# Mutations at the interface of a minibinder with a DUF59 protein

The binder covered a largely nonpolar surface of a DUF59 domain-containing protein from Lactobacillales. Formed mostly by loops, this surface presented proline and aromatic rings, exposed backbone and a few charged side chains.

Target sequence: MSDSLNELPTEQQIMNERILEQLELVIDPELGIDIVNLGLVYQVEYREQNIAYVLMTLTTPACPLADIIFDEVDKAVKSLEEVDEVELELSFYPPWQPDRMSRYARIALGFSG

Starting binder sequence (88 residues): SNVTKEDVLEALEEFMEEFSARLGGGDDDDDDDDDDDASTASAGALRLVYLQYRYMSVMAANPGVSAEELAEQLESFKDWINRYYFND

The two are predicted to dock like this:
């Protein structure tokens, strides 16, 4: 709003961005790169009652390390004092694809930029 | 018109053979420790390729995934590798 009124970020948009910044602290153990740059985070949403919603996937559907990743997501997002609860949803639809990776992640893994 | 998951898995195996052959410098030597290309390409790149291969194998075993979805995943993967690894 004010947008011209659509040019200023809403509080929800600001909080969504802060949640994503915290998720950059969470490293995928399979590839050694953070889950945001890998494109594993499909959606974040700061919601009422100080709940942070996180929709994400994994690079392998049968990851035995998934609980470690989920615990790290919970810790990272709860470091924001405005977040009391994290609701994490795991989805393998759509399936993850490498085109979701940032240029940084591609270069870090040894692909061309 | 009735592509099966087995058809897609066969295409995936053919792509992996082509990938291995191209990794060896484009020659027909796919059993190469051609260190220059594979090692220089990095363990990370090879790790991602093998993770994607395994991912599609798991998708094929999942009854909730259609053969069409699997085929789309394979085509996206092939296009991406050609663009960002081989610069085609």
């Amino acid at each position: 709003m004010s947008d011209s009124l659509n040019e200023l970020p809403t509080e929800q948009q600001i909080m969504n961005e802060r949640i994503l910044e915290q998720l950059e602290l969470v490293i995928d153990p399979e590839l050694g790169i953070d889950i945001v740059n890998l494109g594993l985070v499909y959606q974040v949403e700061y919601r009422e009652q100080n709940i942070a919603y996180v929709l994400m996937t994994l690079t392998t559907p049968a990851c035995p390390l998934a609980d470690i990743i989920f615990d790290e997501v919970d810790k990272a997002v709860k470091s924001l004092e405005e977040v009391d609860e994290v609701e994490l949803e795991l989805s393998f639809y759509p399936p993850w694809q490498p085109d979701r990776m940032s240029r940084y992640a591609r270069i870090a893994l040894g692909f061309s930029g | 018109s009735n592509v099966t998951k087995e058809d897609v898995l066969e295409a995936l195996e053919e792509f992996m053979e082509e990938f291995s052959a191209r990794l060896g410098g484009g020659d027909d030597d796919d059993d190469d420790d051609d260190d220059d290309d594979a090692s220089t390409a990095s363990a990370g790149a090879l790790r991602l390729v093998y993770l994607q291969y395994r991912y599609m194998s798991v998708m094929a075993a999942n009854p909730g995934v259609s053969a069409e979805e699997l085929a789309e995943q394979l085509e996206s993967f092939k296009d991406w590798i050609n663009r960002y690894y081989f610069n085609d």

Binder helix 2 ran from target Leu109 and Phe111 past Leu31 to Pro61 and Pro95, while helix 3 followed the target from Trp96 to Ser112. All structures and binding outcomes were computational predictions, and none was measured. In each round a script mutated the incumbent, the best design up to that point.

## Helix 2 and the binder's C-terminal end

Round 1 introduced M59L in helix 2, where the methionine had rested against target Pro95. The variant was predicted to bind much more weakly. Leucine still touched Pro95, and binder Tyr55 reached target Phe92, but binder Leu48 and Gln52 left target Pro98, and binder Asn87 lost its hydrogen bond to target Ser112. The branched side chain may have fitted less easily than flexible methionine and shifted the helix.

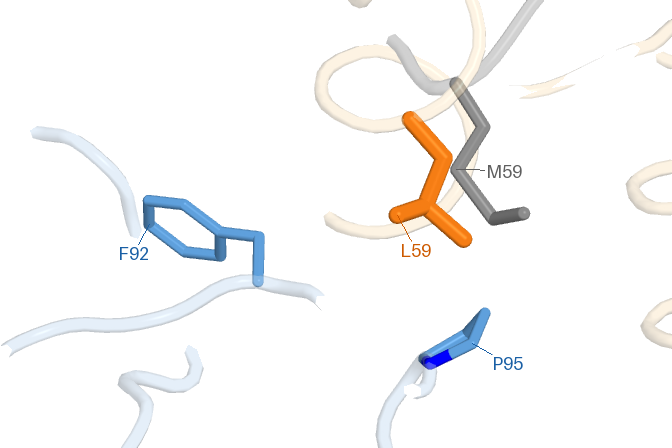
M59L beside target Phe92 and Pro95, with the old side chain in gray, the new one in orange and target residues in blue. Dashes in these pictures mark polar contacts in a single prediction; the description keeps to bonds found in a majority of the models.

Round 2 combined G44W/L51R/Q52L in helix 2. Gly44 had grazed target Leu109, Leu51 had lain against target Glu30 and Leu31, and Gln52 had met target Trp96 and Pro98. A large predicted loss followed, and the binder could not be placed reliably. Added bulk, a partly buried charge or the missing amide could each have been responsible.

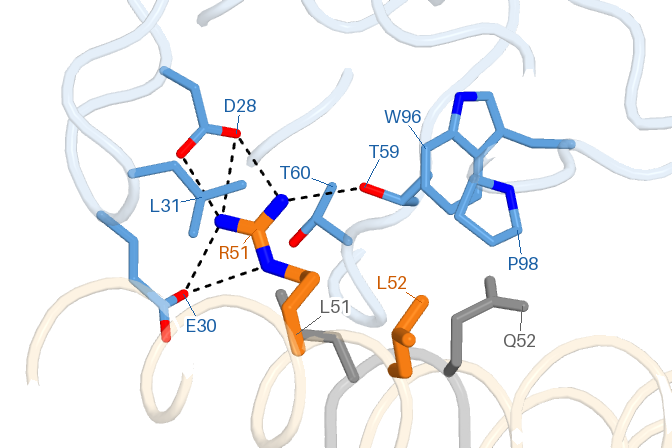
L51R/Q52L with target Glu30, Leu31, Trp96 and Pro98.

Round 3 tested Y84Q near the end of helix 3. The tyrosine had leaned on target Arg106 while its backbone hydrogen-bonded to target Ser112. This variant ranked far worse and had no dependable bound pose. Glutamine could in principle have made the same backbone bonds, which suggested that the aromatic side chain mattered.

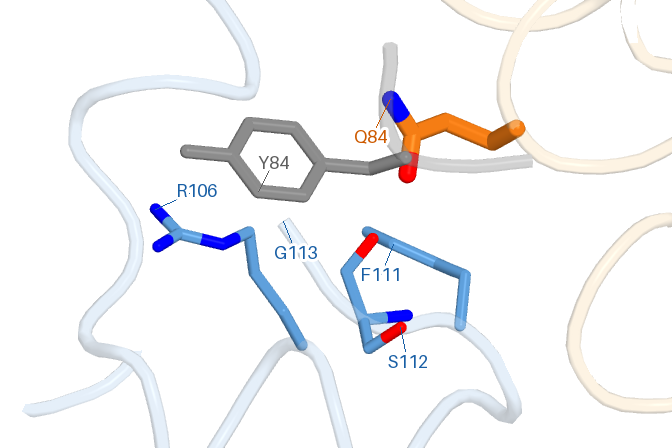
Y84Q near target Arg106, Phe111 and Ser112.

In round 4, A21R/Q52H/N87G changed a helix 1 alanine with no stable target contact, the glutamine facing target Trp96 and Pro98, and the tail asparagine bonded to target Ser112. The result was a predicted loss. Histidine kept the glutamine's partners and binder Tyr84 gained target Phe111, but the tail hydrogen bond disappeared and binder Leu48 left target Pro98. These losses plausibly contributed, although no mutation was isolated.

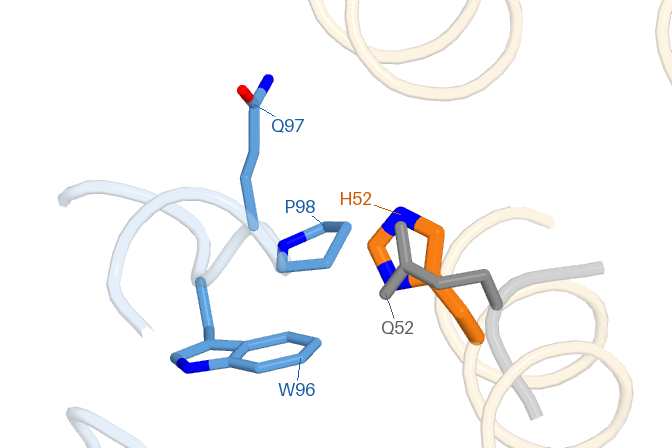
Q52H alongside target Trp96, Gln97 and Pro98.

## The Met101 and Leu31 patches of the target

Round 5 made W80F in helix 3, where the tryptophan had sat among target Pro98, Asp99, Met101, Arg106 and Phe111. The variant was predicted to bind more tightly and became the incumbent. Phenylalanine retained all these neighbors, and binder Tyr84 gained contact with target Phe111, although binder Gln73 lost its packing against target Gln97. The smaller ring may have filled the site adequately while letting adjacent side chains settle closer.

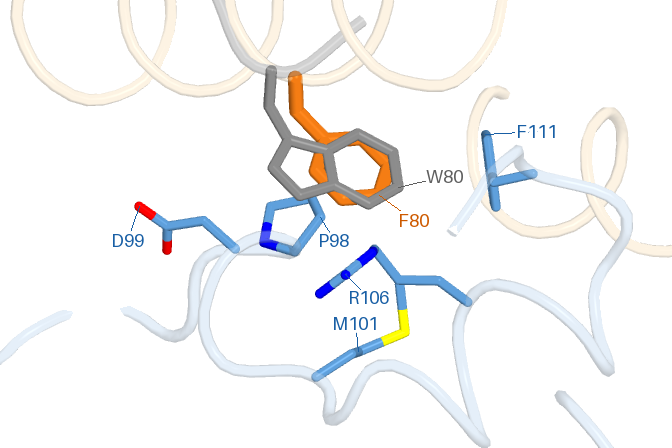
W80F among target Pro98, Asp99, Met101, Arg106 and Phe111.

Round 6 applied L51F to the helix 2 leucine that adjoined target Glu30 and Leu31. It ranked worse. The ring touched target Leu31, Thr59 and Trp96, binder Arg54 formed a salt bridge with target Glu30, and binder Tyr55 reached target Thr57 and Leu58. However, binder Arg47 and Leu48 withdrew from target Leu31, and Leu48 also from target Pro98. The larger residue apparently made its new contacts at the expense of existing packing.

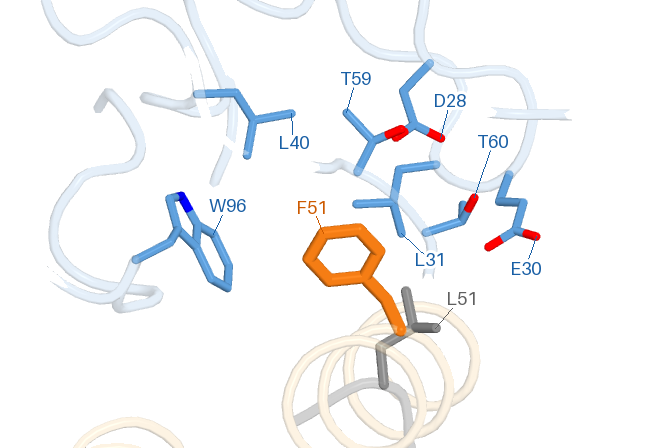
L51F with target Glu30, Leu31, Thr59 and Trp96.

## Helix 3 and neighboring positions

Round 7 brought A21R/S66T/Y84G. Binder Ala21 and the loop residue Ser66 had made no persistent target contact, whereas Tyr84 had engaged target Arg106, Phe111 and Ser112. The predicted loss was large, and no trustworthy complex emerged. Removal of the tyrosine, the only interface residue involved, was the likeliest cause.

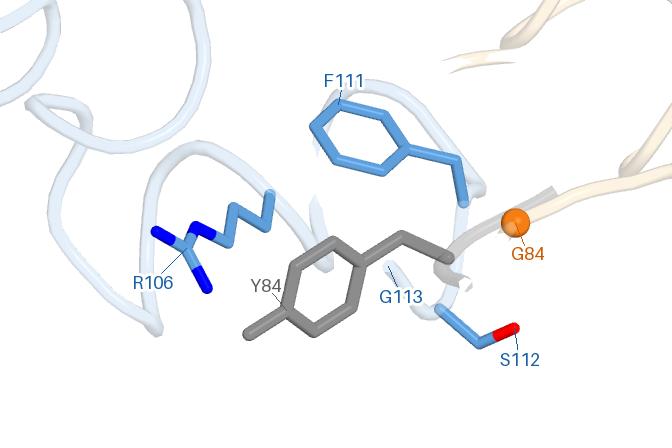
Y84G opposite target Arg106, Phe111 and Ser112.

Round 8 examined Y84G alone, deleting the side chain that had covered target Arg106 and Phe111. This too ranked far worse and left the pose uncertain, so Y84G was sufficient for a large loss. Glycine probably both removed ring packing and loosened the helix end that presented backbone to target Ser112.

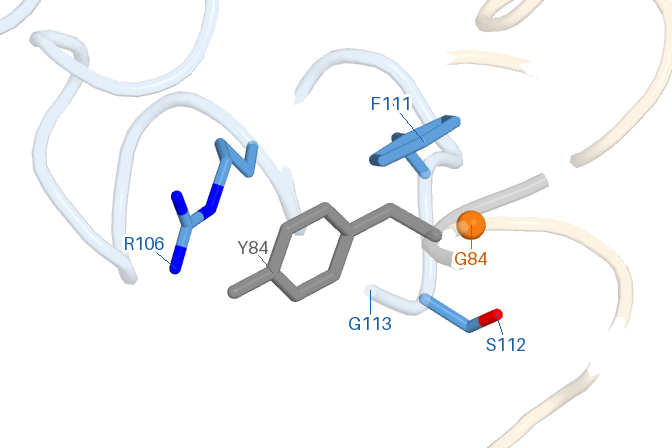
Y84G with target Arg106, Phe111, Ser112 and Gly113.

Round 9 introduced S76E in helix 3, where the serine had touched target Gln97. Binding was predicted to be much weaker. Glutamate kept that contact and added a hydrogen bond to Gln97, but binder Tyr55 lost target Thr60 and Pro95 and its bond to the backbone of target Trp96. Accommodating the longer, charged side chain may have pulled helix 2 out of position.

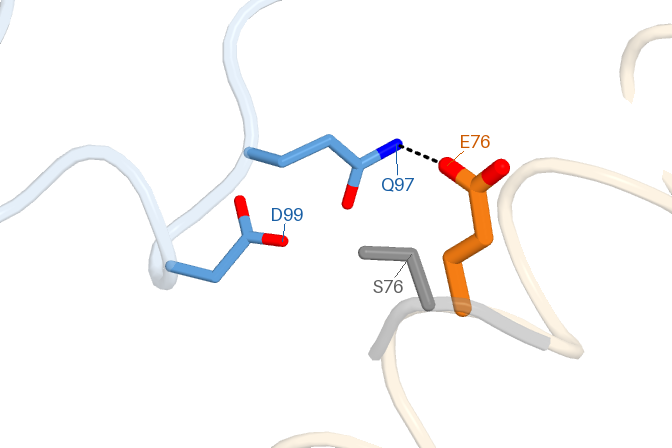
S76E beside target Gln97 and Asp99.

In round 10, Y84F removed only the hydroxyl from the ring lying against target Arg106 and Phe111. It gave a predicted loss, smaller than those with glutamine or glycine. Phenylalanine preserved the packing and the backbone bonds to target Ser112, and binder Arg47 gained a salt bridge to target Glu30. The ring thus seemed to supply much of the tyrosine's value, but the contacts did not explain the shortfall.

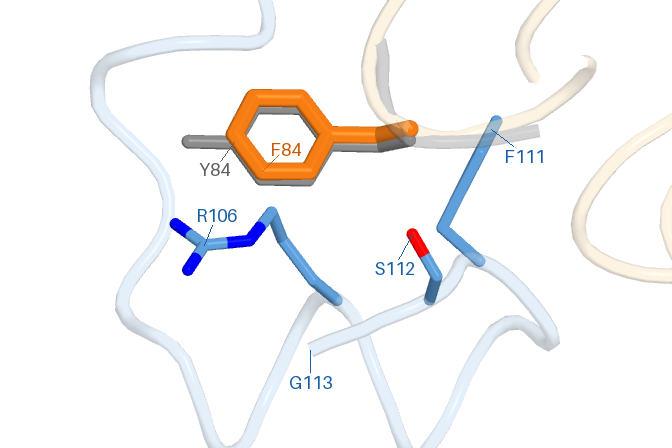
Y84F next to target Arg106, Phe111 and Ser112.

Round 11 combined Y55P/F80I/I81W. In helix 2, Tyr55 had lain among target Thr59, Thr60, Pro61 and Pro95 and bonded to the Trp96 backbone. In helix 3, Phe80 had occupied the patch around target Met101, and Ile81 had touched target Phe111. The variant ranked far worse, with no credible docking arrangement. Proline, which would remove the tyrosine's interactions and disrupt the helix, was a plausible cause, but its effect was not separated from the others.

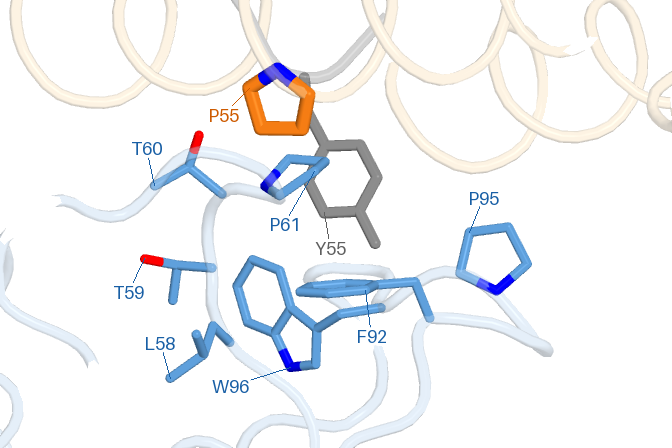
Y55P, overlaid on the earlier design's pose, with target Thr59, Pro61, Pro95 and Trp96.

Round 12 tested A41I/F80V/Y84M. Ala41 in helix 2 had only brushed target Leu109 and Gly110, while Phe80 and Tyr84 had both contacted target Arg106 and Phe111. The outcome was a large predicted loss, and the binding mode was unresolved. Replacing both rings with aliphatic side chains may have left this patch poorly covered, though A41I could also have contributed.

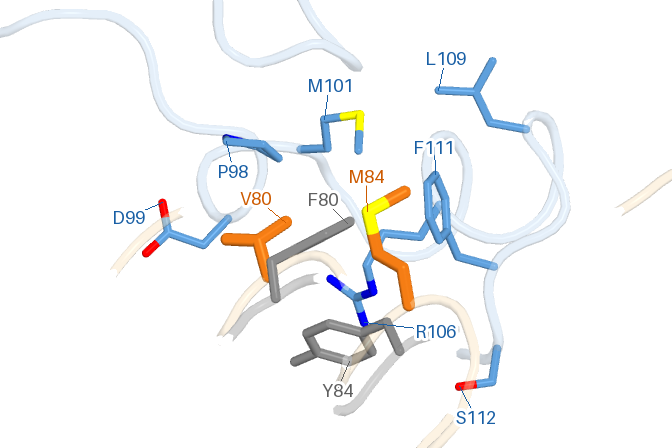
F80V/Y84M, overlaid on the earlier design's pose, with target Pro98, Met101, Arg106 and Phe111.

## The target's Pro61 and Pro95 edge

Round 13 made V58T/G64K/V65F. Val58 in helix 2 had contacted target Pro61, and Gly64 and Val65 in the following loop had skimmed target Tyr93. The variant ranked better and became the incumbent, carrying these mutations forward with W80F. Thr58 kept the Pro61 contact, Lys64 found no regular partner, and Phe65 settled against target Pro95, while binder Leu48 gained target Trp96. Aromatic rings pair well with proline, making Phe65 a plausible contributor, but the gain could be assigned only to the set.

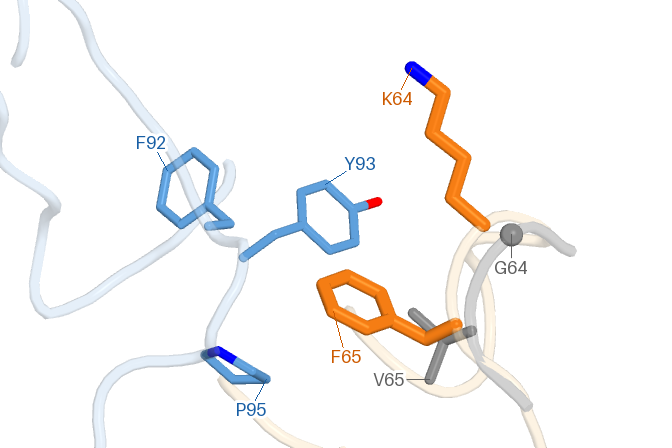
G64K/V65F near target Phe92, Tyr93 and Pro95.

## Contacts with target Ser112, Gln97 and Leu31

Round 14 applied Y84G to the new incumbent, whose tyrosine still lay against target Arg106 and Phe111. The variant was predicted to bind more weakly, though the penalty was smaller than in round 8. The pose and the backbone bonds to target Ser112 survived, but the ring contacts vanished and binder Leu48 lost target Met101. The round 13 mutations may have helped hold the binder in place without making the tyrosine dispensable.

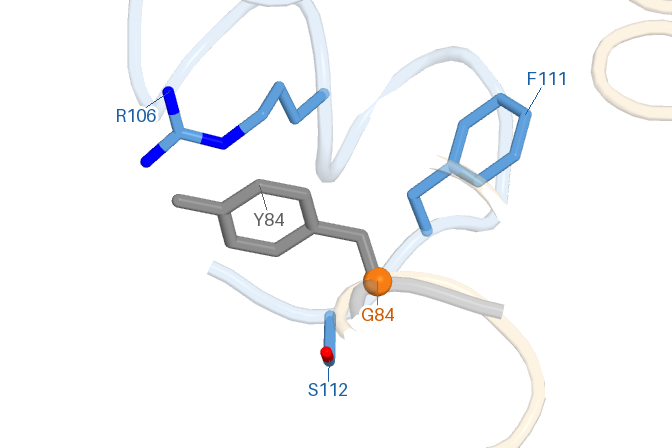
Y84G facing target Arg106, Phe111 and Ser112.

Round 15 repeated S76E, now at a serine that both touched and hydrogen-bonded to target Gln97. It ranked worse, by less than in round 9. Glutamate stayed against Gln97 but lost the bond and approached target Asp99. Repulsion between the carboxylates may have contributed here, and both rounds suggested that a long acidic residue fitted this site poorly.

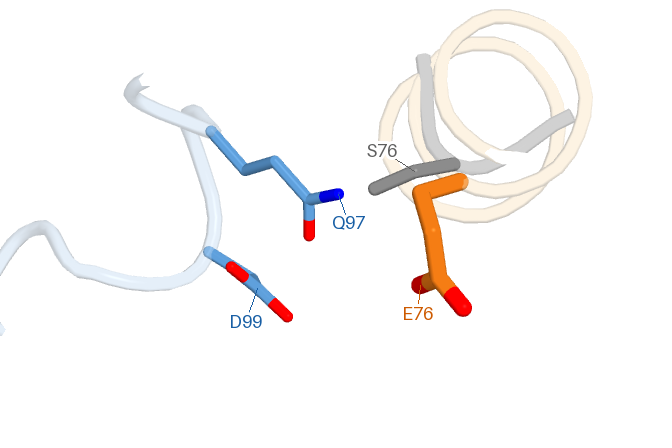
S76E with target Gln97 and Asp99.

Round 16 returned to L51F, replacing the leucine beside target Glu30 and Leu31. Weaker binding was again predicted. The ring reached target Leu31, Leu40, Thr59 and Trp96, and binder Arg54 paired with target Glu30. Meanwhile binder Arg47, Leu48 and Gln52 lost target Leu31, Trp96 and Pro98, respectively. As before, the extra bulk appeared to disturb its neighbors on helix 2.

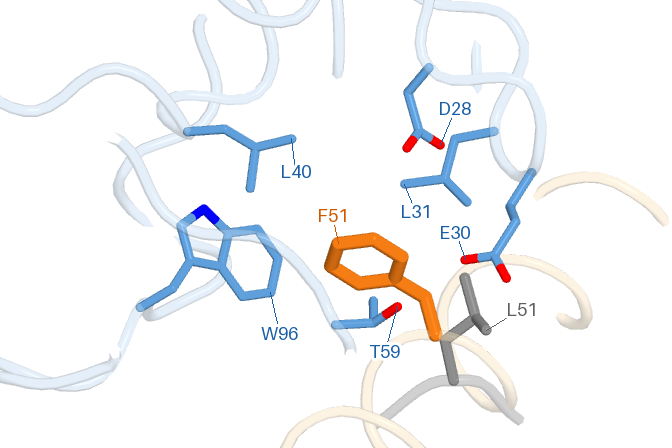
L51F among target Glu30, Leu31, Leu40, Thr59 and Trp96.

Round 17 combined D29A/A41R/L51F. Neither binder Asp29, in a loop, nor Ala41 had held a lasting target contact, while Leu51 had met target Glu30 and Leu31. The combination produced a predicted loss. Arg41 touched target Gly110 and bonded to its backbone, Phe51 added target Leu40, Thr59 and Trp96 to the leucine's partners, and binder Arg54 again bridged to target Glu30. Yet binder Leu48, Gln52 and Tyr55 lost target Trp96, Pro98 and Pro61, respectively. The resemblance to round 16 suggested that the other mutations had not offset L51F.

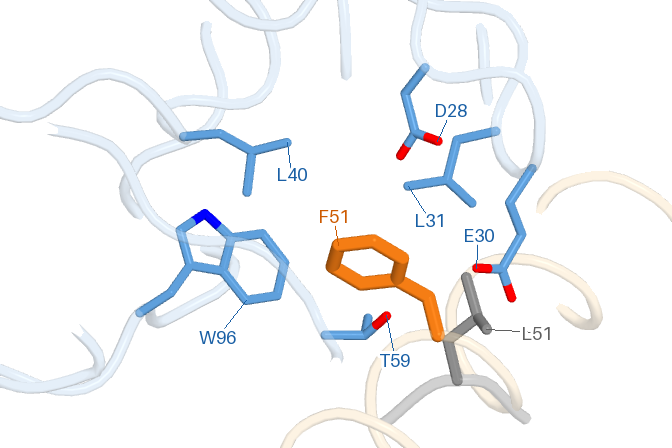
L51F beside target Asp28, Glu30, Leu31, Leu40, Thr59 and Trp96.

## The interface as a whole

The best design was the round 13 incumbent, V58T/G64K/V65F/W80F. It ranked far better than the starting binder, and its interface was predicted with confidence.

Final binder sequence: SNVTKEDVLEALEEFMEEFSARLGGGDDDDDDDDDDDASTASAGALRLVYLQYRYMSTMAANPKFSAEELAEQLESFKDFINRYYFND

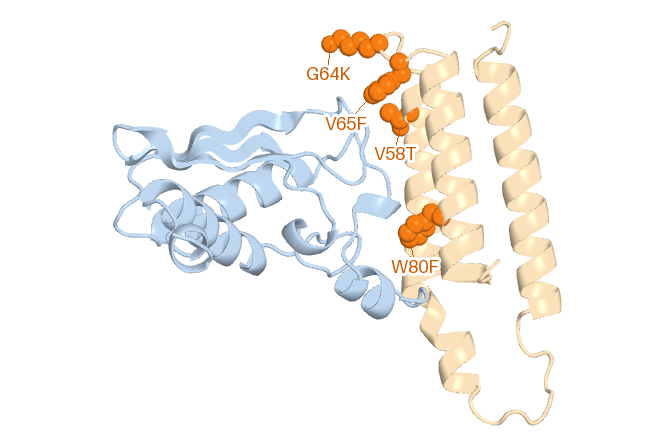
The whole final complex, with the target in pale blue, the binder in pale orange and side chains that differ from the start as orange spheres.

The predictions favored aromatic side chains on helix 3 over target Arg106 and Phe111: phenylalanine ahead of tryptophan at binder position 80, and tyrosine ahead of phenylalanine, glutamine or glycine at 84. On helix 2 they preferred Leu51 against target Leu31 and flexible Met59 against target Pro95. Binder Thr58, Lys64 and Phe65 were favored as a group, with the ring also resting on target Pro95.

The best model also placed binder Leu48 in the nonpolar patch around target Met101 and binder Tyr55 between target Pro61 and Pro95, though neither was mutated alone. Hydrogen bonds tied binder Tyr55 and Gln73 to the backbone of target Trp96, binder Ala45 to target Leu109, and binder Tyr84 and Asn87 to target Ser112. A small, neutral serine at binder position 76 suited target Gln97.

The predictions disfavored removing the ring at binder position 84, or placing glutamate at 76, leucine at 59 or phenylalanine at 51, as well as the combinations that put proline at 55 or an aliphatic residue at 80. Overall, they favored keeping both helices closely seated over gaining a salt bridge or hydrogen bond while losing that packing.